User: A leucine on a strand of bacterial chorismate mutase lies against a tyrosine and a phenylalanine of this nanobody. What does the site around it favor?

Target: MASLIEVDMRVRGIRGAISAAENTRESILEATRELLQAILDANQITEFDDIVSAVFTTSPDLTACFPAEAARGLGMNEVPLLCASEIAVPNSLPSCIRVLFHVNTTKSQKEIRHIYLGEAARLRPDMTSAQ

Starting nanobody: QVQLQESGGGLVQAGGSLRLSCAASGHTFRIIYMGWFRQAPGKEREFVGAIFMKTGRTSYADSVKDRFTISRDNAKNTVYLEMNNLKPEDTAVYYCAALAVEDSDRKYRGGEYYWGQGTQVTVSS

Model: That is target L117, numbering each chain sequentially rather than by an antibody scheme. All structures and effects on binding here are a prediction model's presumably reasonable guesses, not measurements.

User: The first round tries Y33W, A100E and G111D. In CDR1, Y33 touches target L117 and hydrogen-bonds to the G118 backbone. In CDR3, A100 has no steady partner and G111 grazes target R113, H114 and I115.

Model: The variant ranks far lower, with no reliable pose. Larger side chains may crowd the interface, but the culprit is unclear.

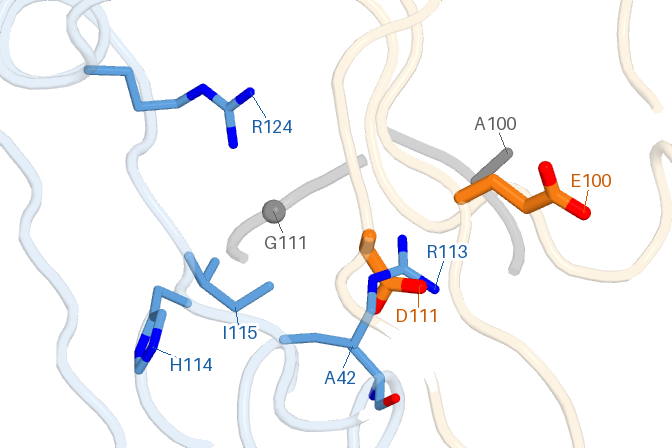
G111D and A100E overlaid on the earlier pose near target R113, H114 and I115, with old side chains gray, new ones orange and target residues blue. Throughout, dashed lines are the polar contacts of just the one model drawn; the text follows the consensus of the predictions, so the two can differ.

User: What about D105G and G110P in CDR3? D105 has no stable contact, and G110 brushes target R113.

Model: Predicted affinity increases, making this the running best. The pose shifts: P110 rests against target H114 and P125, G105 grazes target E111, and binder K107 and Y108 engage target K110. Proline may stiffen the loop usefully, though its share is not isolated.

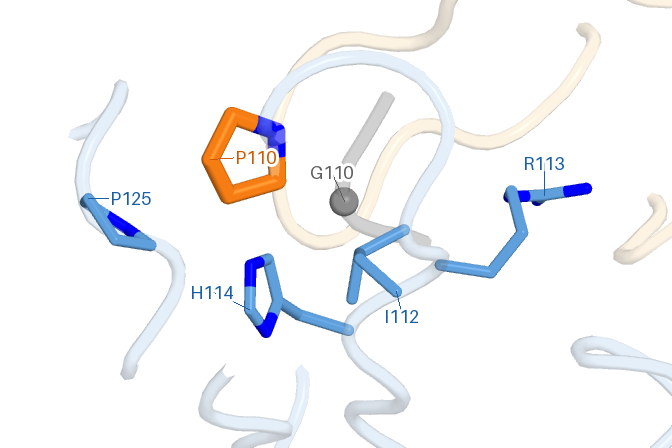
G110P beside target R113, H114 and P125.

User: Next come F52R, R57K and Y113L. In CDR2, F52 contacts target E34 and L117, and R57 forms salt bridges with target E30 and E34. In CDR3, Y113 hydrogen-bonds to the target Y116 backbone and touches R124.

Model: Predicted affinity decreases sharply, and the placement becomes uncertain. Lysine keeps the charge, but may not span both helix glutamates as arginine does, and losing either ring could also matter.

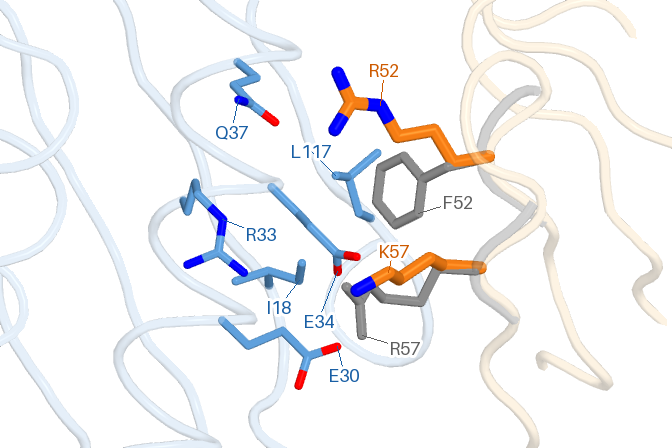
R57K and F52R overlaid on the earlier pose near target E30, E34 and L117.

User: And F52R with R30S and V101F? Besides F52's contacts, CDR1's R30 forms a salt bridge with target D41, and CDR3's V101 touches target A42.

Model: This also ranks far lower, without a dependable pose. The shared F52R is a suspect, since arginine is a poor cover for leucine, but it never appears alone.

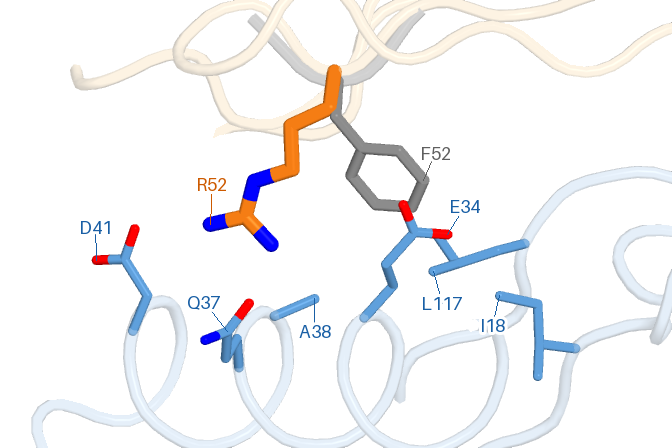
F52R overlaid on the earlier pose near target E34 and L117.

User: How about K107R and Y113R? Binder K107 lies against target K110, and Y113 meets target Y116 and R124.

Model: Predicted affinity decreases steeply. Binder R113 keeps the Y116 hydrogen bond, but R107 has no steady partner, and binder P110 and G111 lose target H114. A positive charge near target R124 may unsettle the loop.

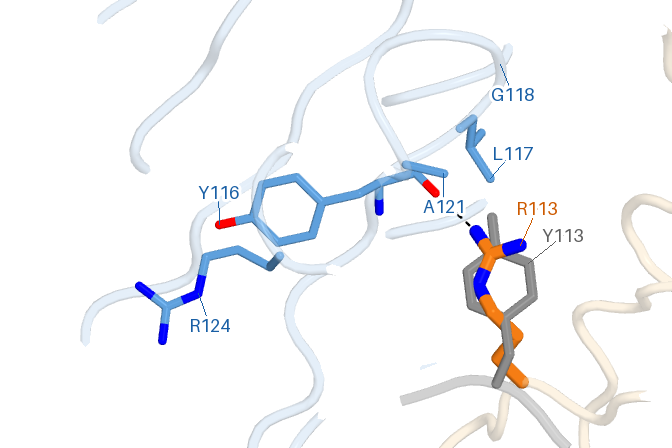
Y113R near target Y116 and R124.

User: What of F52L and R57E, replacing the ring against target L117 and the arginine bridging target E30 and E34?

Model: The pair ranks far lower. In a shifted pose, L52 contacts target E34, Q37 and A38, while E57 pairs with target R33 and hydrogen-bonds to Q37. These contacts apparently cannot make up for those lost with L117, the glutamates and K110.

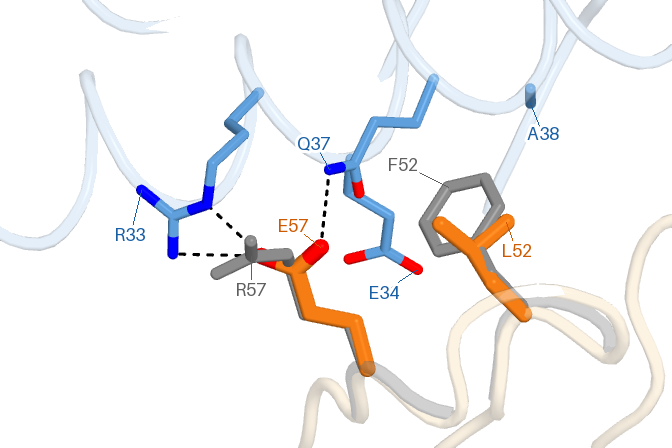
R57E and F52L near target R33, E34 and Q37, with the old binder overlaid on the new pose.

User: Then Y33N, G111K and E112S? Y33 meets target L117 and G118. Binder G111 now hydrogen-bonds through its backbone to target H114 and R124, and E112 skims target R113 and R124.

Model: Predicted affinity decreases greatly, and no trustworthy pose emerges. Both rounds replacing G111 suggest little room there, but both also replace Y33.

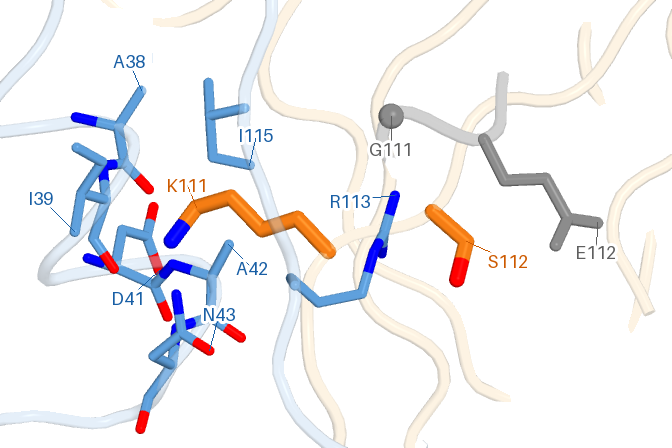
G111K and E112S overlaid on the earlier pose near target A42, R113 and I115.

User: What happens with R30T and Y33K, where the old residues hold target D41, L117 and G118?

Model: The design ranks far lower and cannot be placed reliably. Threonine cannot form a salt bridge, and lysine lacks a flat ring to cover L117, so either could be responsible.

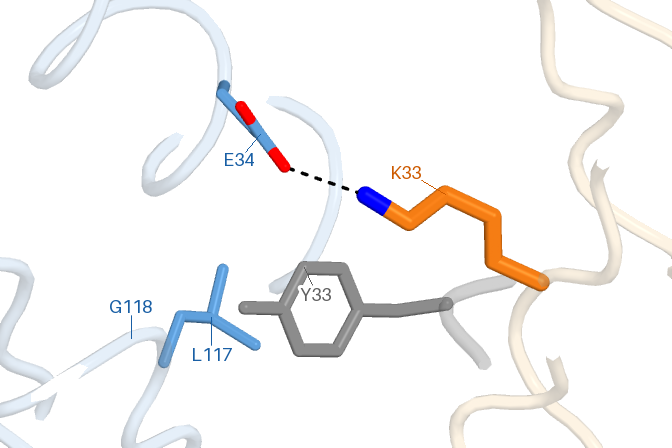
Y33K near target E34, L117 and G118.

User: And I32F with A100S? CDR1's I32 nestles against target A38, D41 and A42, and A100's backbone now hydrogen-bonds to target R113.

Model: Predicted affinity decreases substantially. The binder sits differently, with F32 against target A38 and L117 and S100 lacking a steady partner. The ring may be too bulky for isoleucine's spot on the helix.

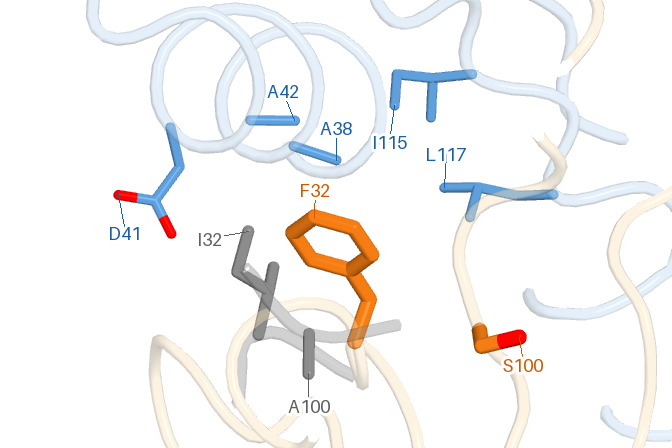
I32F and A100S near target A38, D41, A42 and L117.

User: This round has R57L and G105S. R57 pairs with target E30 and E34, while G105 just reaches target E111.

Model: It ranks far lower, with no credible pose. Leucine cannot balance those glutamates, the likelier cause, although serine could also constrain CDR3.

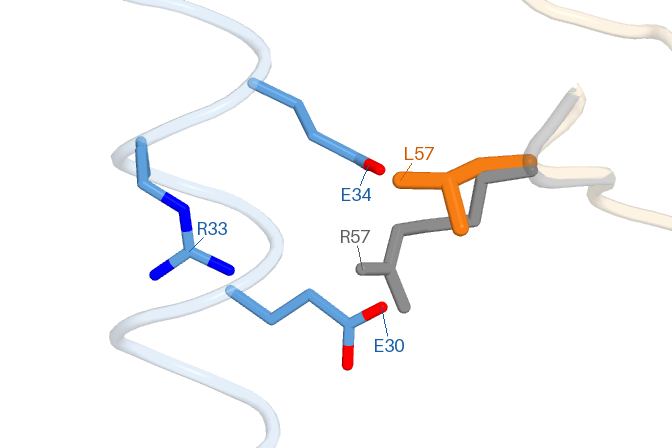
R57L overlaid on the earlier pose near target E30, R33 and E34.

User: What about G105R and Y113F? G105 grazes target E111, and Y113 contacts target R124 and hydrogen-bonds to Y116.

Model: Predicted affinity is about unchanged, so the running best stays. R105 finds no steady partner, and F113 lies against target L117. The pose shifts, with CDR3 trading target K110 for backbone hydrogen bonds to Q44 and A42, which may offset the lost hydroxyl.

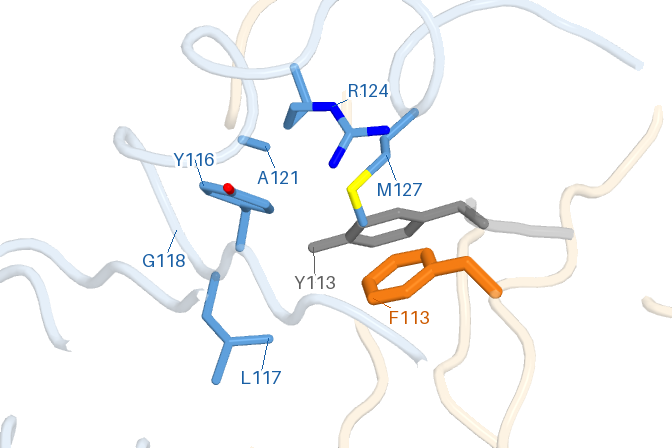
Y113F near target Y116, L117 and R124.

User: And F52I with Y108F? F52 touches target E34 and L117. Y108 touches target R113 and shares a backbone hydrogen bond with K110.

Model: The variant ranks far lower, its pose unresolved. Phenylalanine could keep that backbone bond, so suspicion falls more on losing the ring at 52.

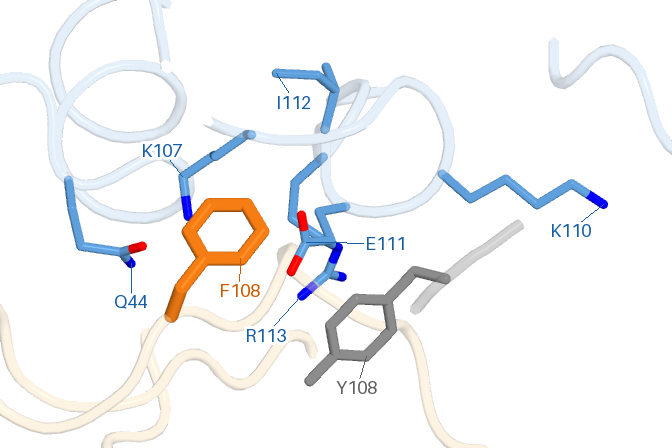
Y108F overlaid on the earlier pose near target K110 and R113.

User: How do Y108K and Y113N fare, replacing the tyrosines that meet target K110 and R113, and Y116 and R124?

Model: They rank about level and are not carried forward. K108 skims target Q44 and K107, and N113 has no steady partner. As the pose shifts, binder T55 hydrogen-bonds to target E34 and binder R109 to target Q44. Neither tyrosine appears essential.

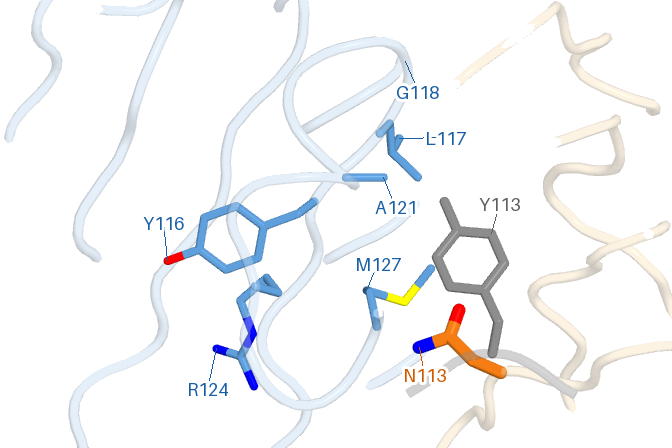
Y113N near target Y116, L117 and R124.

User: Next are S104E, Y108E and Y113F. CDR3's S104 has no stable contact, Y108 meets target K110 and R113, and Y113 meets target Y116 and R124.

Model: Predicted affinity increases, and this becomes the running best. E104 has no steady partner, F113 brushes target Y116 and L117, and E108 touches target Q44 despite the like-charged D41 nearby. With the pose shifted, binder R109's backbone bonds to Q44, and P110 settles against target E111 and R113. The reseated loop may help, but similar shifts earlier brought no gain, and no single mutation earns the credit.

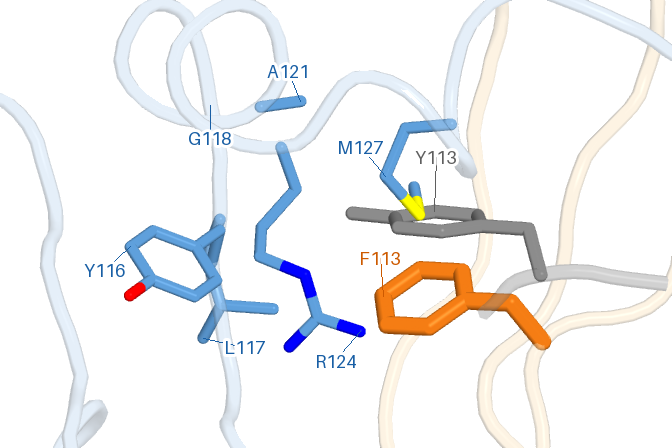
Y113F near target Y116, L117 and R124.

User: What about M53W in CDR2 and R106G in CDR3? Neither old residue steadily touches the target.

Model: The design ranks higher and takes over as the running best. Neither new residue makes a steady contact, so the contacts do not explain the gain.

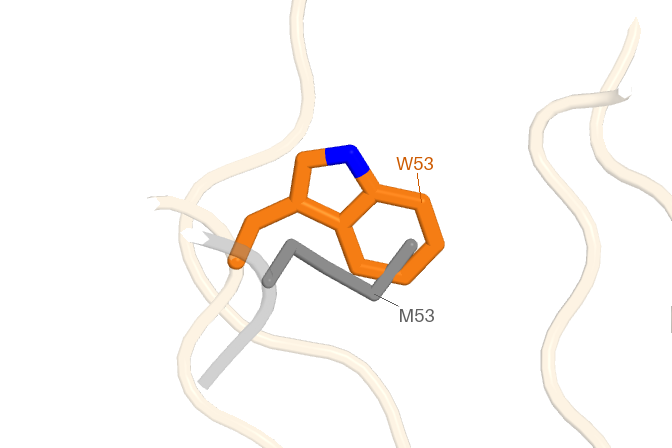
M53W, with no target residue close enough to draw.

User: And D103I with R109G in CDR3? D103 has no stable partner, and R109's backbone hydrogen-bonds to target Q44.

Model: Predicted affinity holds about steady, and the running best stays. I103 finds no partner, and G109 keeps the Q44 bond, which presumably needs no side chain. Binder E108 and P110 lose their contacts with target Q44 and E111, respectively.

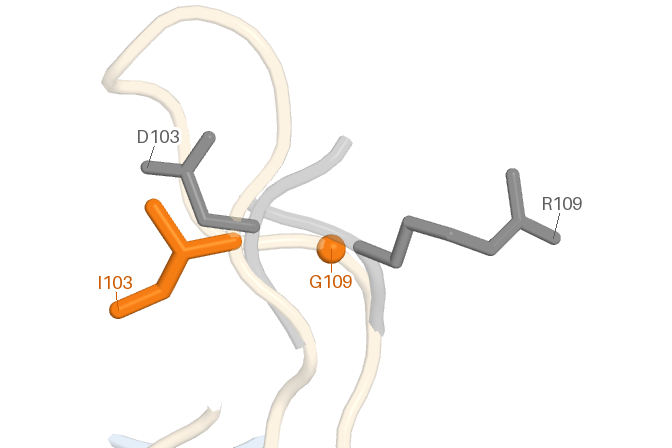
R109G and D103I, with no target residue close enough to draw.

User: Which design is best overall?

Model: The one carrying M53W, S104E, D105G, R106G, Y108E, G110P and Y113F. It ranks far higher than the start, with a confidently predicted interface.

Final nanobody: QVQLQESGGGLVQAGGSLRLSCAASGHTFRIIYMGWFRQAPGKEREFVGAIFWKTGRTSYADSVKDRFTISRDNAKNTVYLEMNNLKPEDTAVYYCAALAVEDEGGKERPGEFYWGQGTQVTVSS

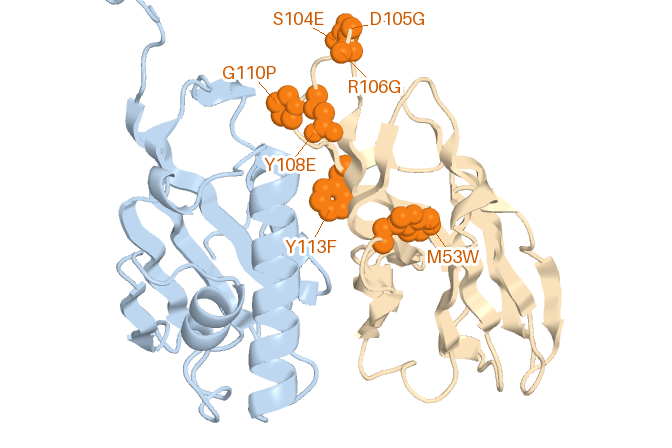
The whole final complex, with the target pale blue, the binder pale orange and side chains that differ from the start as orange spheres.

User: So what does this target want from a binder?

Model: The predictions favor aromatic Y33 and F52 against target L117, arginines at 57 and 30 facing target E30, E34 and D41, and a compact hydrophobe at 32 against target A38 and A42. Binder F37, F47 and L99 add contacts with target A121, G118 and I115, though they go untested.

In CDR3, the favored arrangement has P110 against target E111 and R113, backbone hydrogen bonds from 109 and G111 to target Q44, A42 and R113, and binder E112 paired with target R113. Positions 108, 109 and 113 tolerate some variety.

Because mutations come in groups, the cautions are inferences: avoid replacing the rings at 33 and 52 or the two arginines, adding bulk at 32 or 111, or putting a positive charge at binder position 113.